Biochemist: The target is a DUF3617 domain-containing protein from Ralstonia.

Target sequence: MKLWWSGMVLAGLAGLAACAQAQALTPGLWEGQVSFSVNGKPVAVPDEQGRSRTSVMHTDCLAAKDTADVRSTFERSFARDMPGCRITRWSHTLGTLKVAVSCDGTHTGGAGTMEASGPLSSTRFDIAGTSHVQHPQFGPMTSGFRYQGRYLGACKS

Starting minibinder: MSPIEKIKEKLKKYPDGKEIVELIERLEKEPGITISFIAILFMGSIVIMFMVKYGFSEKEIEEFLKYIFNERR

Structural biologist: All structures and binding effects here are computed predictions that would need confirming by experiment.

Biochemist: The first step changes the binder's R to Q at position 26. Is predicted binding stronger or weaker?

Structural biologist: Neither; about equal. In helix 2, arginine lies against target D81 and hydrogen-bonds to its backbone. Glutamine keeps the contact without the bond, which therefore seems dispensable. The starting design remains the template, meaning the best so far.

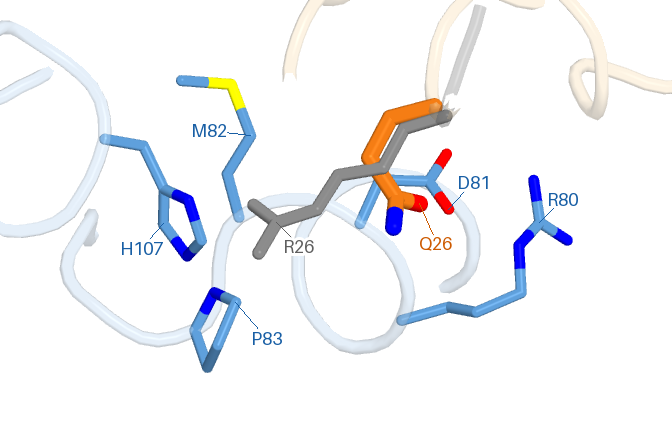
R to Q at position 26 near target R80, D81 and M82, with the old side chain gray, the new orange and target residues blue. Here and below, any dashes link polar atoms that lie close in one sampled model; the text goes by what most predictions agree on, which may be fewer bonds.

Biochemist: If a variant with L to T at position 41 were built, would it beat the template?

Structural biologist: Probably not; they are predicted to be even, so leucine stays. The smaller threonine in helix 3 still touches target F36, F145 and Y147, suggesting that this aromatic patch doesn't require leucine's bulk.

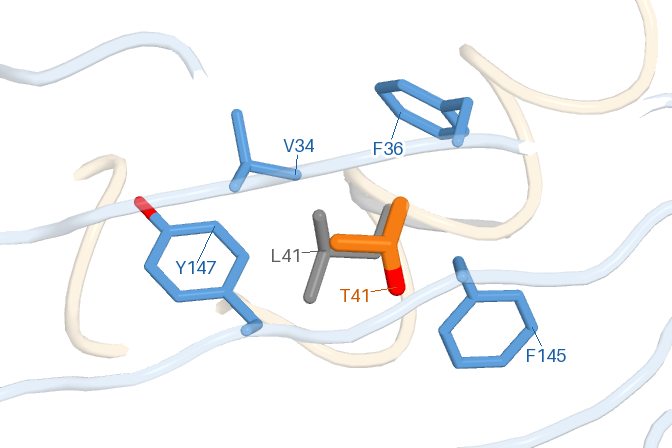
L to T at position 41, with target F36, F145 and Y147.

Biochemist: Estimate whether R to I at position 26, with S to H at position 45, improves, impairs or maintains binding.

Structural biologist: Likely impairs, and neither is kept. Binder R26 bonds to target D81, while S45 in helix 3 touches target F36 and bonds to S131. The variant has no reliable placement to compare. Histidine may crowd serine's spot, but the edits' effects can't be separated.

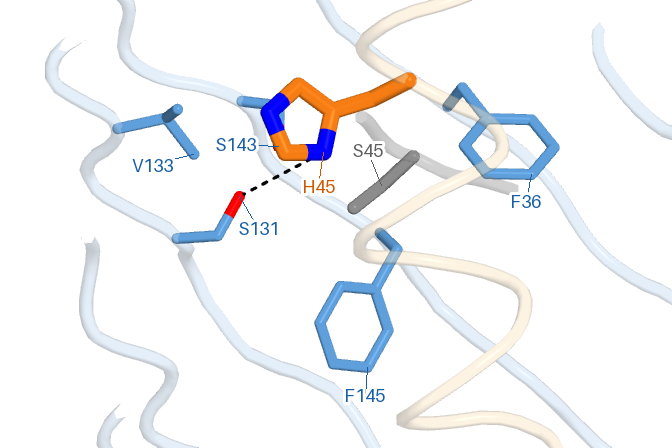
S to H at position 45, with target F36, S131 and F145.

Biochemist: Is E to T at position 30 a gain, a loss or neutral for binding?

Structural biologist: Neutral, by prediction. This loop glutamate forms a salt bridge with target R80 but sits near negative D81. Threonine trades both for a hydrogen bond to D81, plausibly an even exchange. The template stands.

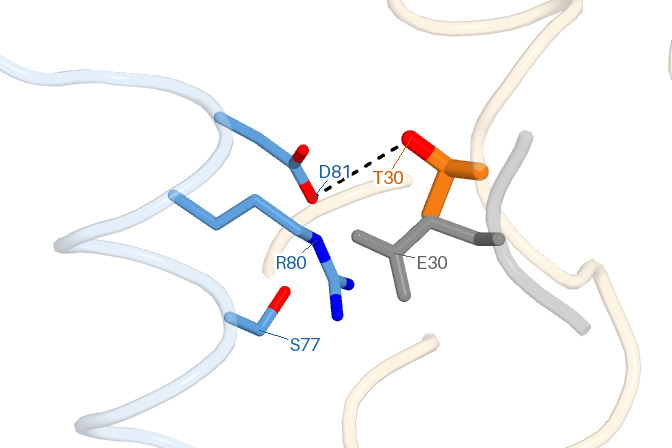
E to T at position 30, with target S77, R80 and D81.

Biochemist: With F to Y at position 69, does the design bind less or more avidly?

Structural biologist: More avidly, as modelled, and this becomes the template. Either ring in helix 4 rests on target V34 and F36. Elsewhere, binder M49 gains target S131, and binder T34 loses its bonds to target D60. The added hydroxyl shows no hydrogen bond, so the contacts leave the gain unexplained.

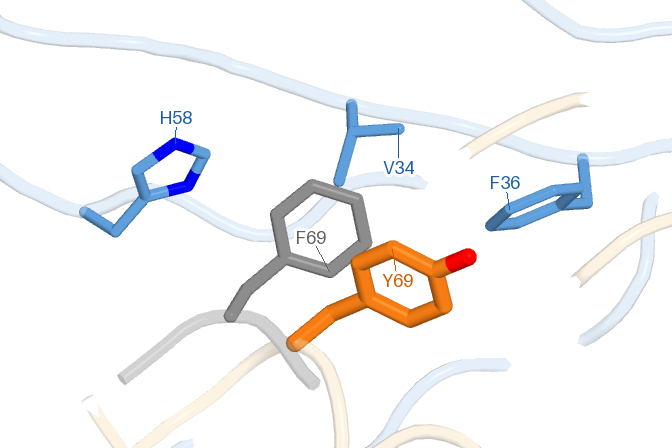
F to Y at position 69, with target V34, F36 and H58.

Biochemist: Pick the word for binding after I to E at position 35: stronger or weaker?

Structural biologist: Far stronger in the prediction, so the edit is carried forward. The loop isoleucine touches target V70 and T73; glutamate instead lies against target D66, a like charge that should repel it. Meanwhile, binder F37 leaves target Y147 for V70, L97 and L120. That hydrophobic repacking may supply the benefit.

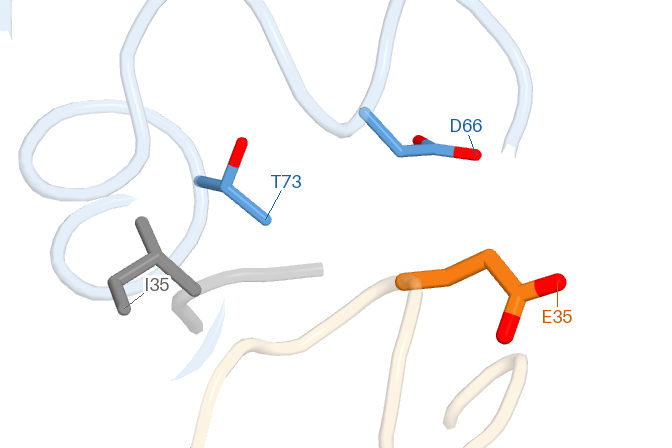
I to E at position 35, with target D66 and T73 and the old binder laid onto the new pose.

Biochemist: Would E to I at position 30, plus F to A at position 50, beat the template?

Structural biologist: Probably not; it is predicted to fall far short, and both are dropped. Isoleucine touches target D81 but gives up glutamate's bonds to S77 and R80. In helix 3, phenylalanine covers target G109, H135 and M141, whereas alanine only grazes F138. Since position 30 tolerates threonine in an earlier template, I suspect the missing ring, though nothing isolates it.

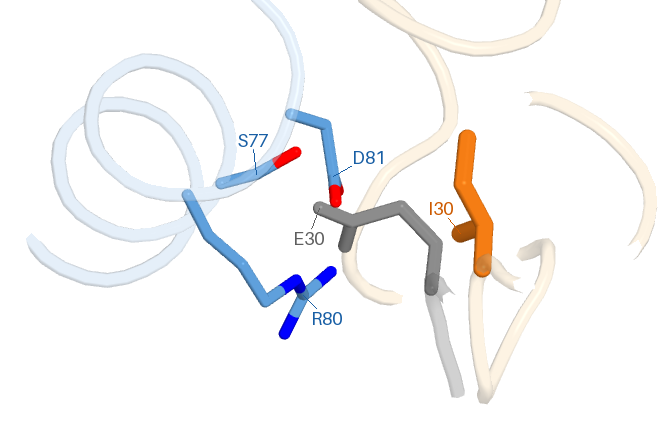
E to I at position 30, with target S77, R80 and D81.

Biochemist: Does M to H at position 43, with V to A at position 52, improve, impair or maintain binding?

Structural biologist: It is expected to impair it greatly, so the template holds. From helix 3, methionine contacts target S77, F78, D81 and M82, and valine meets target V38. The variant can't be placed with confidence. A polar ring and a shorter side chain might each erode hydrophobic packing.

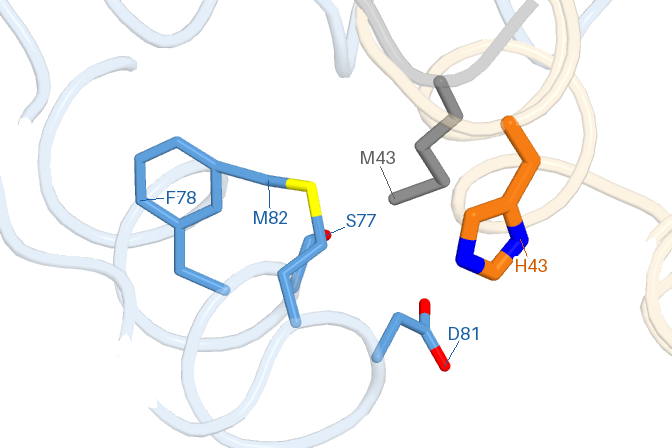
M to H at position 43, with target S77, F78, D81 and M82.

Biochemist: Label I to Y at position 46: gain, loss or neutral?

Structural biologist: Predicted neutral, so isoleucine stays. It touches target M114 from helix 3. Tyrosine also reaches target V133 and hydrogen-bonds to T108, but binder S45 loses its bond to target S131. The cost of burying a hydroxyl may also offset the extra contacts.

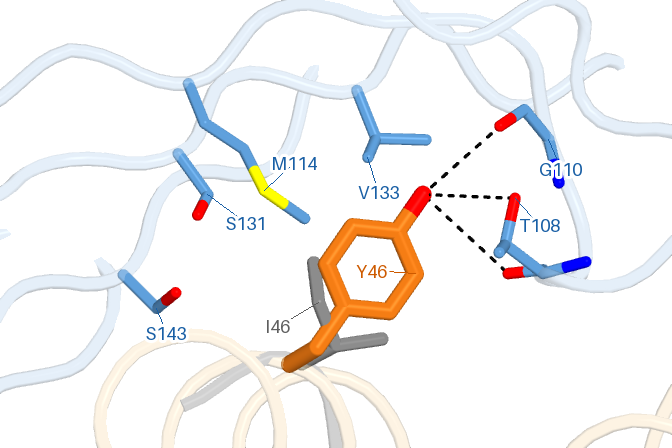
I to Y at position 46, with target T108, M114 and V133.

Biochemist: Does E to D at position 62 make binding less or more avid?

Structural biologist: About equally avid, as computed, leaving the template unchanged. Both acids in helix 4 lie against target V45 and P46. The shorter aspartate loses target A44 and a hydrogen bond to S52, but forms a salt bridge with R53, which may compensate.

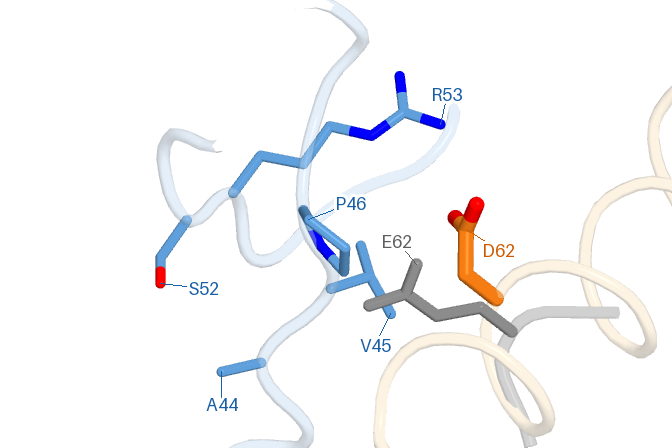
E to D at position 62, with target V45, P46, S52 and R53.

Biochemist: The next step pairs L to P at position 41 with N to F at position 70. Stronger or weaker?

Structural biologist: Predicted binding is far stronger, and both join the template. Proline keeps target F145 and Y147 and swaps F36 for V34; it sits early in helix 3, where proline is more easily accommodated. In helix 4, asparagine only skims target P46 and V56, while phenylalanine settles against both, plus D47 and E48. That broader packing is a plausible cause, but neither edit can be credited alone.

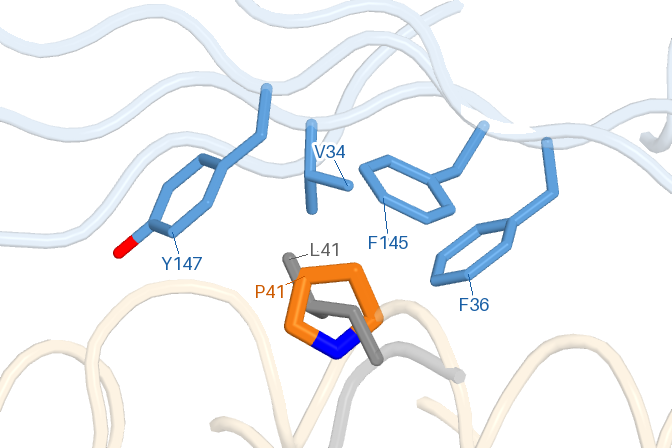
L to P at position 41, with target V34, F36, F145 and Y147.

Biochemist: Suppose D to G at position 16 and M to K at position 49 were built together. Would that beat the template?

Structural biologist: Probably not; modelled binding is far weaker, and neither is kept. The loop aspartate hydrogen-bonds to target H135 and touches G109, which glycine scarcely reaches. Methionine in helix 3 spans target V133, M141, T142 and S143; lysine meets only S131 and V133, and the binder shifts. The lost bond and a charge in largely nonpolar surroundings could both matter.

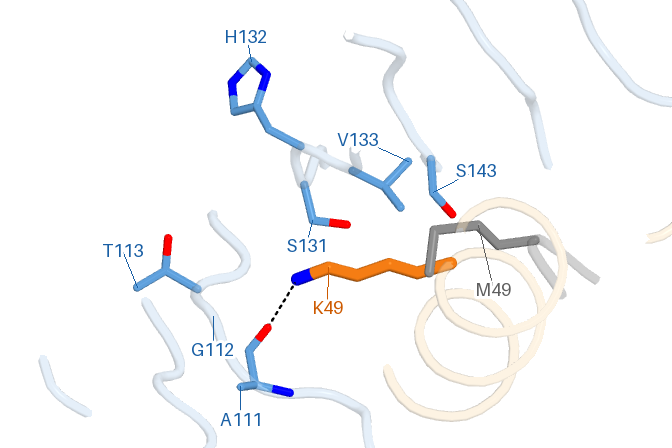
M to K at position 49, with target S131, V133 and S143.

Biochemist: Estimate the effect on binding of F to K at position 42 with K to L at position 66.

Structural biologist: Likely a severe impairment, so the template stays. Phenylalanine in helix 3 nestles among target F74, F78, M114, A116 and F145. Lysine keeps F78 but turns to M82, bonding with S77 and D81. In helix 4, leucine keeps target P46 and loses G50. Polar bonds probably can't repay a vacated hydrophobic pocket, though either edit may contribute.

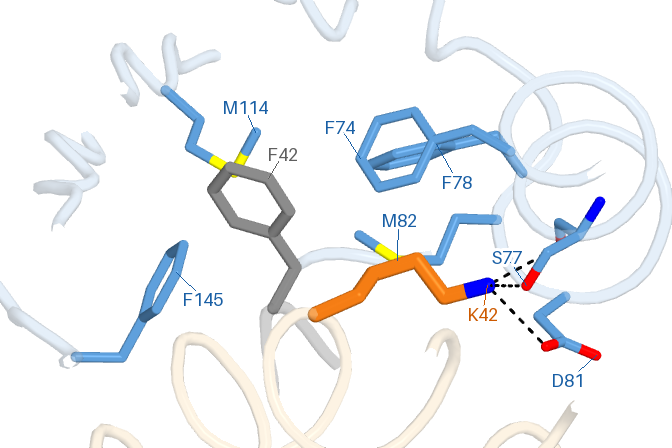
F to K at position 42, with target F74, F78, D81 and F145.

Biochemist: Gain, loss or neutral for F to Y at position 37?

Structural biologist: A predicted loss, so phenylalanine remains. From its loop it contacts target V70, W90, L97, L120 and F125. Tyrosine keeps all but W90. Its hydroxyl probably suits this oily pocket poorly, although the same substitution helps at binder position 69.

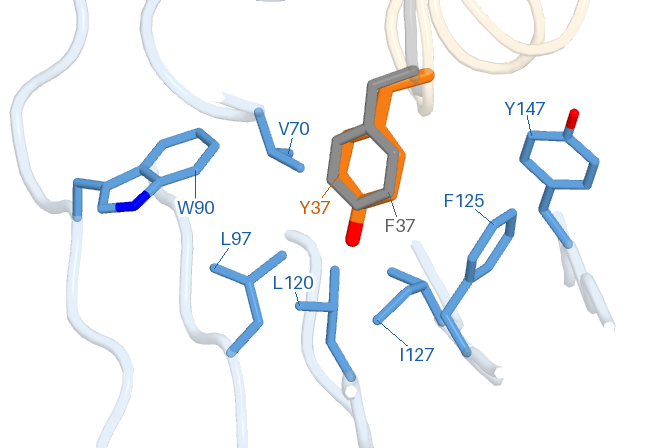
F to Y at position 37, with target V70, W90, L97, L120 and F125.

Biochemist: Take A to K at position 39 and S to V at position 45. Does that variant bind less or more avidly?

Structural biologist: Far less avidly, by prediction, and neither helix 3 edit is kept. Alanine fits against target F74 and F78; lysine leaves them for S77 and a salt bridge with D81, close to positive R80. Valine keeps target F36 and adds F145, but loses serine's hydrogen bonds to S143. Either exchange could be costly.

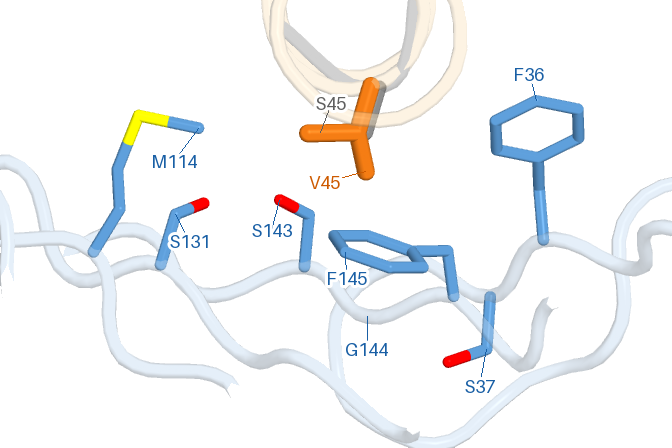
S to V at position 45, with target F36, S143 and F145.

Biochemist: And P to K at position 15: stronger or weaker?

Structural biologist: Neither; computed binding is about equal, and proline stays. This loop residue rests on target Q137, which lysine only brushes, so that contact seems to matter little.

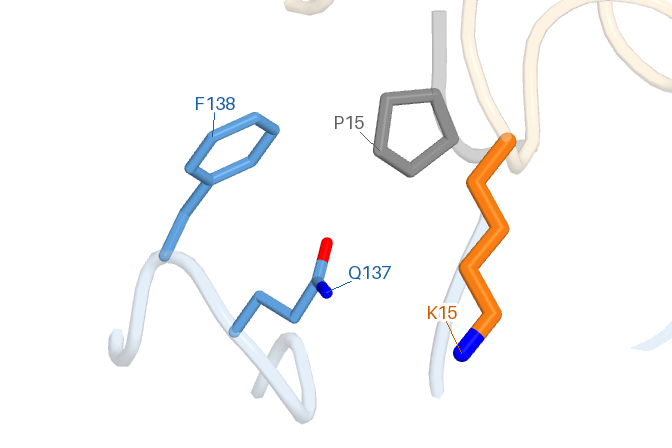
P to K at position 15, with target Q137 and F138.

Biochemist: Which design ranks best overall?

Structural biologist: The one carrying I to E at position 35, L to P at position 41, F to Y at position 69 and N to F at position 70. Its predicted binding is far better than the start's, and its interface is confidently modelled.

Its sequence: MSPIEKIKEKLKKYPDGKEIVELIERLEKEPGITESFIAIPFMGSIVIMFMVKYGFSEKEIEEFLKYIYFERR

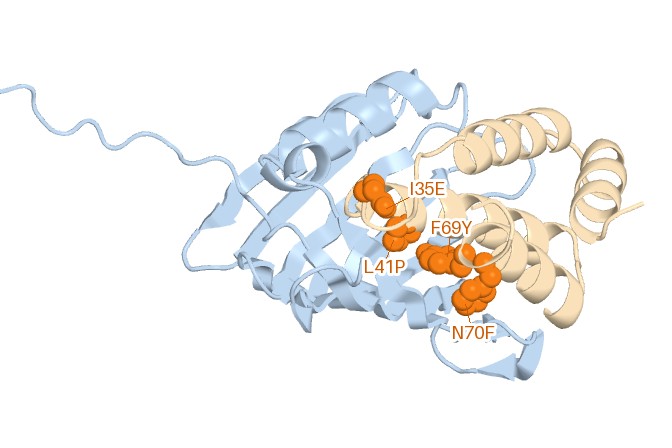
The whole final complex, target pale blue and binder pale orange, with side chains that differ from the start as orange spheres.

Biochemist: What does this target want from a binder?

Structural biologist: The predictions favor a hydrophobic core: binder F37 in the pocket around target W90 and L97, and binder F42 among target F74, F78 and F145. In helix 4, they favor Y69 against target V34 and F36, and F70 against target P46 and V56, the latter in company with binder P41. Glutamate is preferred to isoleucine at position 35, perhaps for how the loop settles.

Paired edits suggest keeping the binder's A39 small, S45 small and polar, and M43, M49, F50 and V52 nonpolar; the case for F42 also rests on a pair. Binder positions 15, 26, 30, 46 and 62 each tolerate a substitution without benefit. The predictions argue against a hydroxyl at position 37 and, less directly, against trimming hydrophobic side chains or putting lysine or histidine on the buried face of helix 3, even when a salt bridge forms.